The target was a bacterial sugar-phosphate isomerase of the RpiB/LacA/LacB family.

Target sequence: MTIYLGADHDGWLLKEKIKLSLQKQGYKVSDQGNLKHEADDDYPDYAKRVALMMKKNKDSRGILCCDSGQGMLMAANRFQHLRAAFAHSEASIKQARQDEDVNVLCLMTKNLNLKKAESFINTFLSSKFLAIPRYKRRVQKLNKLG

Starting antibody Fv, numbered sequentially along each chain: VH: QVQLQESGPGLVKPSETLSLTCTVSGGSIDMDLYAWGWIRQPPGKGLEWIGSILVGVYISYNPSLKSRVTISVDTSKNQFSLKMNSMTAADTAVYYCARVGFYLNRRAKPPHDVYFDYWGQGTLVTVSS VL: QSALTQPPSVSGAPGQRVAISCTGSSANIGAGYAVHWYQQLPRTAPKLLIYGSSNRASGVPDRFSGSQSGTSASLVITGLQPEDEADYFCQSYDSSLGAQVFGTGTKVTVL

Computed backbone of the complex, before any changes:
Amino acid sequence: MTIYLGADHDGWLLKEKIKLSLQKQGYKVSDQGNLKHEADDDYPDYAKRVALMMKKNKDSRGILCCDSGQGMLMAANRFQHLRAAFAHSEASIKQARQDEDVNVLCLMTKNLNLKKAESFINTFLSSKFLAIPRYKRRVQKLNKLG
Amino acid sequence: QVQLQESGPGLVKPSETLSLTCTVSGGSIDMDLYAWGWIRQPPGKGLEWIGSILVGVYISYNPSLKSRVTISVDTSKNQFSLKMNSMTAADTAVYYCARVGFYLNRRAKPPHDVYFDYWGQGTLVTVSS
Amino acid sequence: QSALTQPPSVSGAPGQRVAISCTGSSANIGAGYAVHWYQQLPRTAPKLLIYGSSNRASGVPDRFSGSQSGTSASLVITGLQPEDEADYFCQSYDSSLGAQVFGTGTKVTVL
């Protein structure tokens, strides 16, 4: 399983620390930028890069970092093969994985330290989709919208 | 509340190596989203940035000092350190450690815009002949 | 020649307004890098006052304000108080030097 990272200028610092943490844990990580902390960037471009990589690799997850998470969430969910959710709590992340087969986690950098971010990510990566027939049907319908 | 405290010898002989350590409390040098830096001030003079470390990501040095300076970390002790080789009388100064915050600047490229929001109390290092 | 130049001293009576200039170049302030300001009381460590050219650090009174234009920046103290007597330093990144640089420093004297 490959993990694709994306962040705008607001999420850059958290993304760099997350990358290091995931590599230390032995995950295969591919960083889609922003790589240089460039301030004049557009968050939809990084969501798109992650989306295109995940389309080519079905055994993957995305993690997107930005200030509020709102723009990244909207951008990621424009792609039919992505199901993005906010990192609100471990319980909500587990539910999103189990029920909606969420494959992209959006982290909000405001008031989030690396320890909490790691906890959210570990929950996201370890939680499994229950794959009950009605859940599968709902996900299939969700993927066809737009 | 994050606090920084410098430790090391106050007196160094010419040509010898200065070794200083900064102990951080109330925060984590590798888990907090900050870098950590060294700045010095010769008596009665201005401030000179020595270098900064973003733990696990990069180290940057003032090019004027780069050949003589090494910044390192010990995450198990929550400490970062400065070594400066070949000390001379011109290196006599108060040495500060500081926490480095990142300012998001939409006009600058690449973004190296940082500020120093918490400082240690400083330690005077005298290089005597 | 220092990359960021400040007047050596300024003075004012209590309640007055003083301004401290920080003059840079196209390699630092003129390249769009922000200016950060520090207050240093005698025999103490510097303290962050202003970051990002105009943002007050936590606990800093509103009588301190900062601005940036062209290749220069300014720190303004209104309602000058006796405790404002200190050294003040600006700081920015200089792309030609590849370094964080501090200004030459300004002593504020309260008359």
């Amino acid at each position: 399983m490959t993990i694709y990272l994306g962040a705008d200028h607001d999420g850059w610092l958290l993304k760099e620390k997350i990358k290091l943490s995931l590599q230390k844990q032995g995950y295969k990580v591919s960083d889609q930028g922003n790589l240089k902390h460039e301030a004049d960037d557009d968050y939809p471009d990084y969501a798109k890069r992650v989306a295109l990589m995940m389309k080519k690799n079905k055994d993957s997850r995305g993690i997107l970092c930005c200030d509020s998470g709102q723009g990244m969430l909207m951008a990621a969910n424009r792609f039919q093969h992505l199901r993005a959710a906010f990192a609100h709590s471990e319980a909500s992340i587990k539910q999103a994985r189990q029920d909606e087969d969420v494959n992209v986690l959006c982290l909000m950098t405001k008031n989030l330290n690396l320890k909490k971010a790691e906890s959210f990510i570990n929950t996201f990566l370890s939680s499994k989709f229950l794959a009950i027939p009605r859940y599968k049907r709902r996900v299939q319908k969700l993927n066809k919208l737009g | 509340q994050v606090q920084l405290q410098e430790s090391g010898p106050g007196l160094v002989k010419p040509s010898e190596t200065l070794s200083l350590t900064c102990t951080v409390s109330g925060g984590s040098i590798d888990m907090d989203l900050y870098a950590w830096g060294w700045i010095r001030q010769p008596p009665g003079k201005g401030l000179e940035w020595i270098g900064s470390i973003l733990v696990g990501v990069y180290i940057s040095y003032n090019p004027s000092l780069k050949s003589r300076v090494t910044i390192s970390v010990d995450t198990s002790k929550n400490q970062f350190s400065l070594k400066m080789n070949s000390m001379t009388a011109a290196d006599t100064a108060v040495y500060y450690c500081a926490r480095v915050g990142f300012y998001l600047n939409r006009r600058a490229k690449p973004p190296h815009d940082v500020y120093f929001d918490y400082w240690g109390q400083g330690t005077l290092v005298t290089v005597s002949s | 020649q220092s990359a960021l130049t400040q007047p050596p001293s300024v003075s004012g009576a209590p309640g007055q307004r003083v301004a401290i200039s920080c003059t840079g170049s196209s390699a630092n302030i003129g390249a769009g890098y922000a200016v950060h300001w520090y207050q240093q009381l005698p025999r103490t460590a510097p303290k962050l006052l202003i970051y990002g050219s105009s943002n007050r650090a936590s606990g800093v009174p509103d009588r301190f304000s900062g601005s940036q234009s062209g290749t220069s920046a300014s720190l303004v103290i209104t309602g000058l108080q006796p405790e404002d007597e200190a050294d003040y330093f600006c700081q920015s990144y200089d792309s030609s030097l590849g370094a964080q640089v501090f200004g030459t420093g300004t002593k504020v004297t309260v008359l």

All structures and binding outcomes described here came from computation, and none from experiment.

## Variant 1: VH Ile29→Val

Mutation of VH Ile29 to valine, in CDR-H1, was expected to reduce affinity. The isoleucine had no persistent contact with the target, and the variant could not be placed reliably, so the contacts did not explain the loss. The missing methyl group may have helped to support the loop from within.

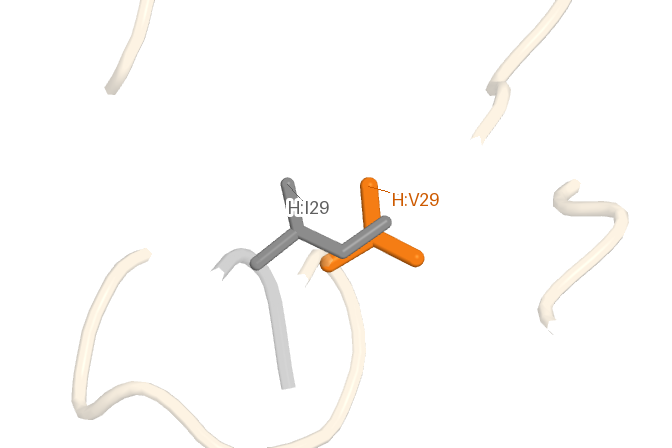
VH Ile29→Val, with the old side chain gray and the new one orange; target residues, blue in the close-ups, were too distant to be drawn here. Each close-up shows one of several predicted models, with close polar atoms joined by dashes; a bond that most other predictions lack is treated as absent in the text.

## Variant 2: VH Asp30→Gln

At the next position, VH Asp30→Gln left predicted affinity essentially unchanged and was not retained. Both residues formed a hydrogen bond to target Lys17 through the backbone. Since that bond required no particular side chain, the negative charge was probably dispensable.

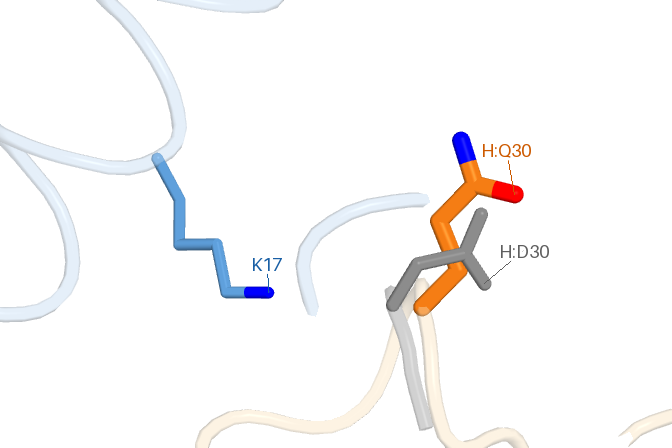
VH Asp30→Gln beside target Lys17.

## Variant 3: VH Pro111→Gln

The CDR-H3 mutation VH Pro111→Gln was expected to enhance affinity, and this variant became the parent sequence. The proline had rested against target His37, whereas the glutamine only grazed target Trp12 and Lys36. Such faint contacts did not account for the gain. Proline restricts backbone geometry, and its removal may have let the loop settle more favorably against the target.

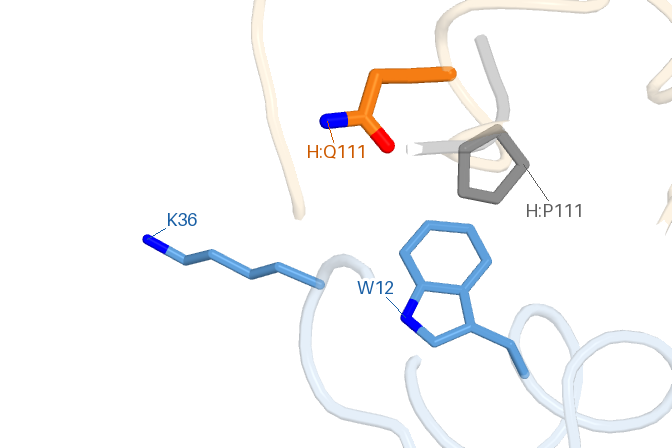
VH Pro111→Gln with target Trp12 and Lys36, the old binder superimposed on the new pose.

## Variant 4: VH Met31→Arg

Enhanced affinity was predicted for VH Met31→Arg, which was carried forward with VH Gln111 in the new parent sequence. The CDR-H1 methionine had lain against target Leu114 and Lys115. Arginine kept the contact with Leu114, gave up that with Lys115 and formed a salt bridge with target Glu118. Its aliphatic stem could stand in for methionine while its positive tip reached the carboxylate, a combination that probably suited this helix, where a hydrophobic and an acidic residue lay about a turn apart.

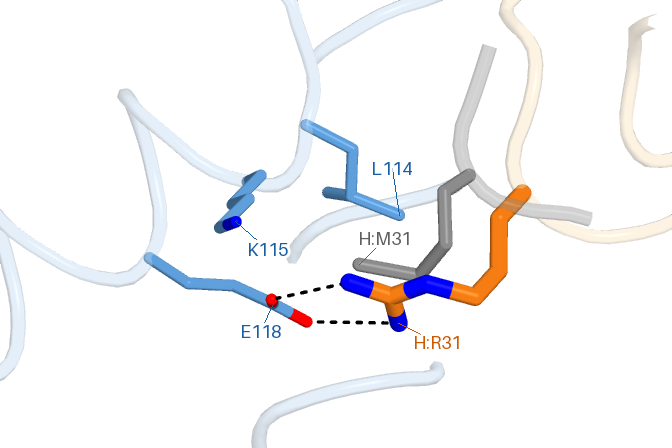
VH Met31→Arg with target Leu114, Lys115 and Glu118.

## Variant 5: VH Val55→Gln

In CDR-H2, VH Val55→Gln was expected to reduce affinity, so valine was kept. The backbone hydrogen bond to target Lys17 was present before and after, leaving no clear explanation in the contacts. One possibility was that the compact, β-branched valine steadied the loop better than a long, flexible polar residue could.

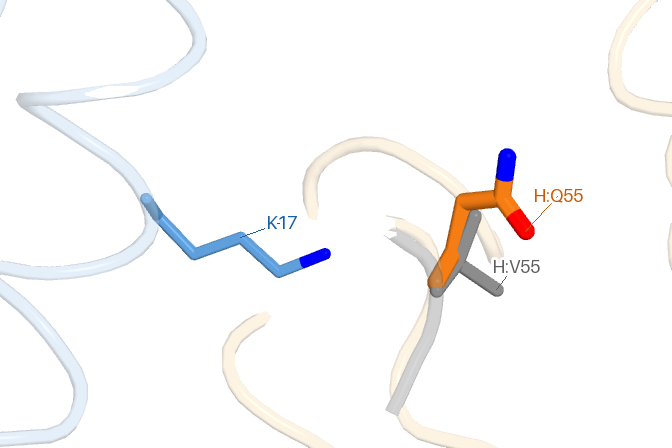
VH Val55→Gln next to target Lys17.

## Variant 6: VH Val55→Leu

A hydrophobic replacement at the same position, VH Val55→Leu, also lowered predicted affinity and was set aside. The backbone bond to target Lys17 again survived, but in neighboring CDR-H1, VH Arg31 lost its contact with target Leu114, and VH Leu33 its contact with target Leu14. The larger side chain may have disturbed how the loops sat together. Taken with the glutamine variant, this suggested that the size and branching of valine mattered more than hydrophobicity alone.

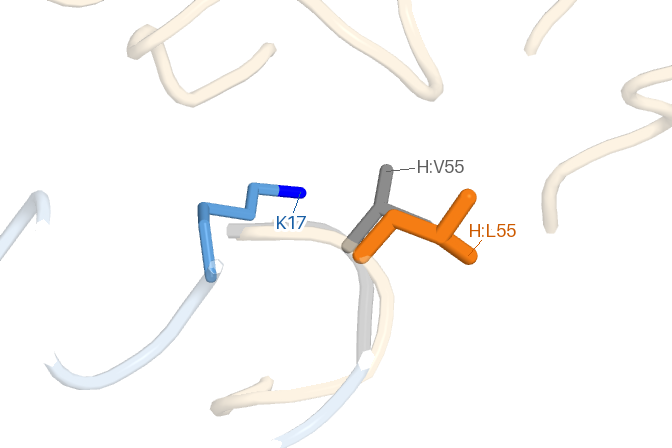
VH Val55→Leu next to target Lys17.

## Variant 7: VH Leu33→Asp

VH Leu33→Asp, in CDR-H1, was expected to reduce affinity greatly, and the parent sequence stood. The leucine had nestled against target Leu13, Leu14 and Lys17, where the leucines and the hydrocarbon portion of the lysine offered a largely nonpolar helical surface. With aspartate, no dependable binding arrangement emerged. A short carboxylate would cover this surface poorly and would be costly to remove from water, apparently outweighing any attraction to the lysine.

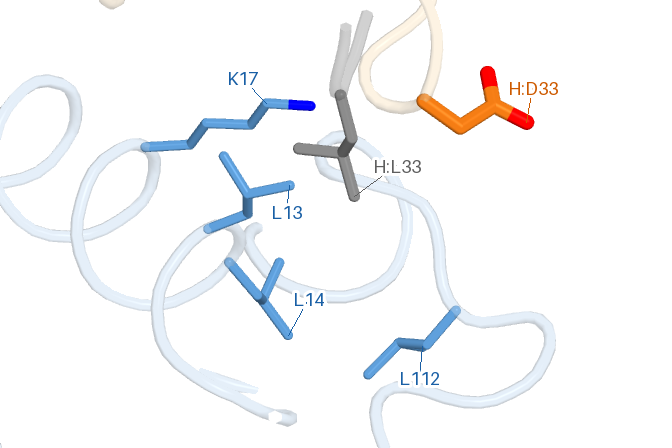
VH Leu33→Asp among target Leu13, Leu14, Lys17 and Leu112.

## Variant 8: VH Leu104→Phe

No appreciable change in affinity was predicted for VH Leu104→Phe in CDR-H3, and it was not adopted. In the parent sequence the leucine contacted target Asp10, while the aromatic ring extended to target His9 and Leu13 as well. The position evidently had room for a larger residue, although the contacts did not reveal why the broader footprint brought no benefit.

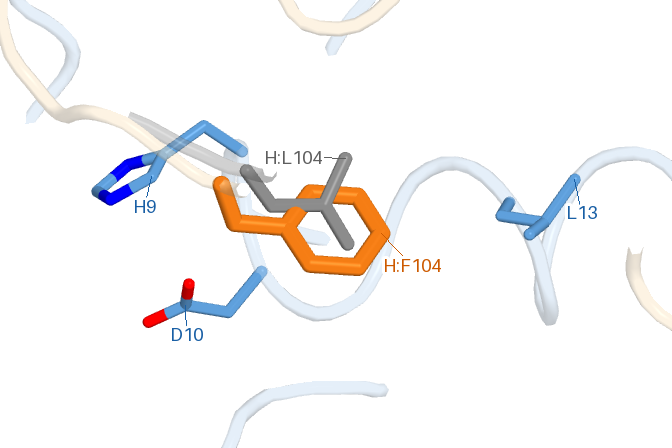
VH Leu104→Phe with target His9, Asp10 and Leu13.

## Variant 9: VL Gly98→Asn

The CDR-L3 mutation VL Gly98→Asn was expected to leave affinity much as it was, and glycine remained. Neither residue engaged the target consistently. The added amide presumably had no partner across the interface and was accommodated without disturbing the loops that did make contact.

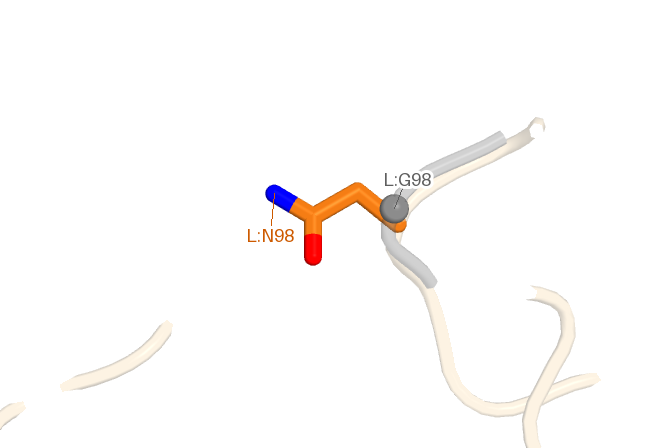
VL Gly98→Asn, with no target residue near enough to be shown.

## Variant 10: VH Leu33→Lys

With VH Leu33→Lys, predicted affinity fell sharply, and the mutation was discarded. Where leucine had fitted against target Leu13, Leu14 and Lys17, the lysine variant yielded no trustworthy model of the complex. Despite its long hydrocarbon stem, lysine would bring a positive charge to a nonpolar patch beside target Lys17. Because aspartate had also fared badly, loss of hydrophobic fit was a likelier common cause than the sign of the charge.

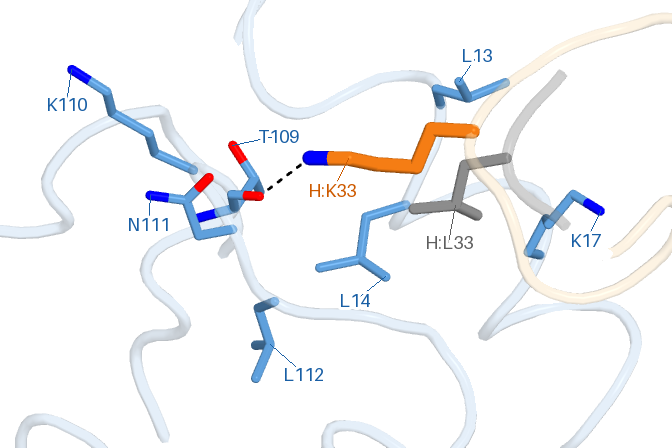
VH Leu33→Lys with target Leu13, Leu14, Lys17 and the segment from Thr109 to Leu112.

## Variant 11: VH Tyr58→Leu

VH Tyr58→Leu, in CDR-H2, was roughly neutral for predicted affinity and did not enter the parent sequence. Both side chains leaned on target Trp12, and the variant added a contact between VH Pro110 and target His9. An aliphatic residue thus seemed able to serve against the indole ring, with no evident need for the aromatic ring or hydroxyl of tyrosine.

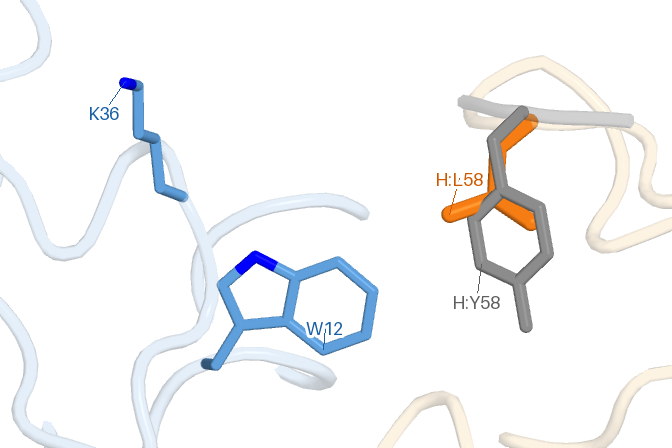
VH Tyr58→Leu with target Trp12 and Lys36.

## Variant 12: VH Arg31→Asp

The charge reversal VH Arg31→Asp was expected to reduce affinity substantially, so arginine was retained. The salt bridge to target Glu118 and the packing against target Leu114 disappeared. Aspartate instead lay against target Asn113 and Lys115, with a hydrogen bond between its backbone and that of Leu114 and another to the backbone of Lys115. Elsewhere, VH Asp30 gained a salt bridge to target Lys17, but VH Leu33 lost contact with that lysine, and VH Leu54 and Val57 parted from target Trp12.

A short acidic residue could not pair with target Glu118 and may have been repelled by it, shifting the binder. The new polar bonds apparently did not compensate for the lost salt bridge and hydrophobic packing.

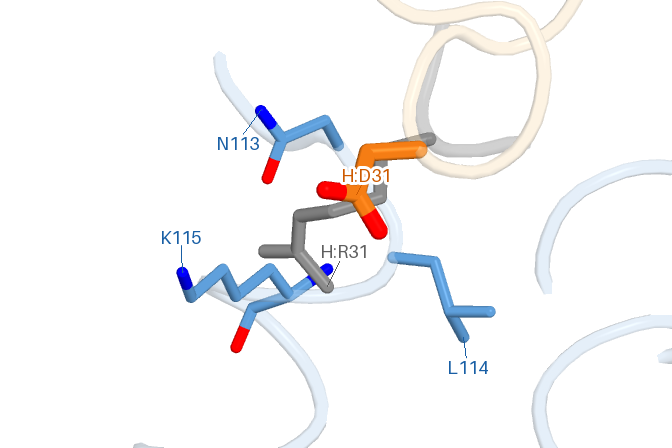
VH Arg31→Asp with target Asn113, Leu114 and Lys115, the old binder superimposed on the new pose.

## Variant 13: VH Leu33→Asn

A large reduction in affinity was predicted for VH Leu33→Asn, and the parent sequence was unchanged. The variant could not be positioned with confidence, leaving no defined replacement for the leucine contacts with target Leu13, Leu14 and Lys17. Asparagine is uncharged and broadly resembles leucine in its branching, so charge alone could not explain the results at this position. The polarity shared by aspartate, lysine and asparagine was the more probable liability.

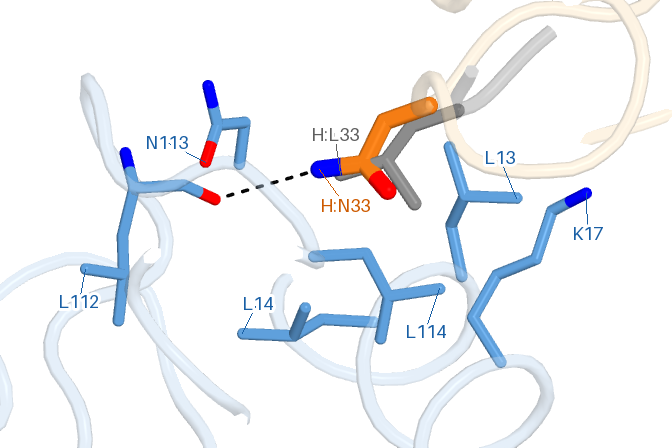
VH Leu33→Asn with target Leu13, Leu14, Lys17 and the segment from Leu112 to Leu114.

## Variant 14: VH Asp32→Tyr

The CDR-H1 mutation VH Asp32→Tyr was expected to reduce affinity severely and was rejected. Aspartate had made only glancing contact with target Lys17, and the placement of the tyrosine variant was uncertain, so direct contacts did not explain the size of the effect. Lying between VH Arg31 and Leu33, the aspartate may have helped to orient them in a way that a bulky aromatic residue could not.

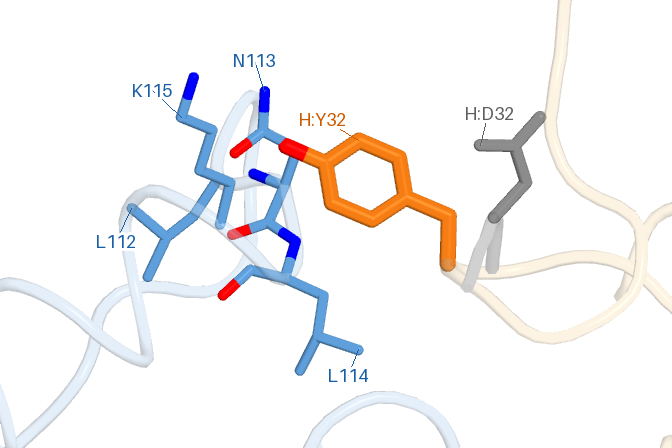
VH Asp32→Tyr with target Leu112, Asn113, Leu114 and Lys115, the variant superimposed on the pose of the parent sequence.

## Variant 15: VH Leu54→Val

Shortening a CDR-H2 side chain through VH Leu54→Val greatly reduced predicted affinity, and leucine was kept. It had been seated against target Trp12, Leu13 and Lys17, whereas valine lost Trp12 and merely brushed Leu13 and Lys17. A new contact between VH Pro110 and target His9 did not offset the loss. As both residues are hydrophobic, the position appeared to depend on having enough length to reach the helix.

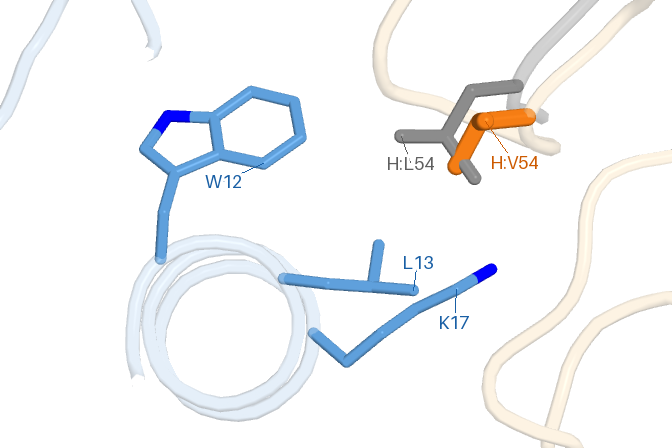
VH Leu54→Val with target Trp12, Leu13 and Lys17.

## The final design and the preferences of the target

The best design was variant 4, carrying VH Met31→Arg + VH Pro111→Gln. Together these mutations were expected to enhance affinity greatly over the starting Fv, although confidence in the modelled interface was only moderate.

Final sequence: VH: QVQLQESGPGLVKPSETLSLTCTVSGGSIDRDLYAWGWIRQPPGKGLEWIGSILVGVYISYNPSLKSRVTISVDTSKNQFSLKMNSMTAADTAVYYCARVGFYLNRRAKPQHDVYFDYWGQGTLVTVSS VL: QSALTQPPSVSGAPGQRVAISCTGSSANIGAGYAVHWYQQLPRTAPKLLIYGSSNRASGVPDRFSGSQSGTSASLVITGLQPEDEADYFCQSYDSSLGAQVFGTGTKVTVL

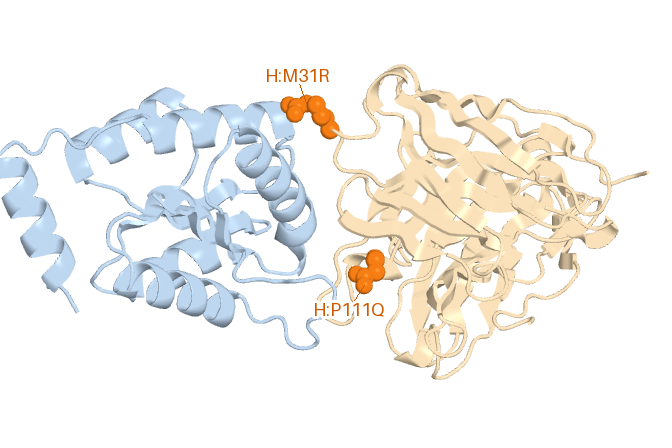
The whole final complex, with the target pale blue, the binder pale orange and the changed side chains, VH Arg31 and Gln111, as orange spheres.

The predictions favored a binder that covered the target helix bearing Trp12, Leu13, Leu14 and Lys17 with well-fitted hydrophobic side chains. Leucines at VH 33 and VH 54 carried this part of the interface, the former apparently needing to stay nonpolar and the latter to keep its reach. At VH 31, they favored a long, positive side chain able to lie against target Leu114 and pair with target Glu118. Valine was preferred at VH 55, aspartate over tyrosine at VH 32, isoleucine over valine at VH 29 and glutamine over proline at VH 111, possibly all for reasons of loop conformation.

VH 30, 58 and 104 and VL 98 each tolerated the replacement tried, without predicted gain. VH Val57, Phe102, Arg106 and Pro110 also contacted the target, but their requirements were not tested. Above all, the predictions favored avoiding polar or charged residues at VH 33, an acidic residue at VH 31, a bulky aromatic ring at VH 32 and a shortened side chain at VH 54.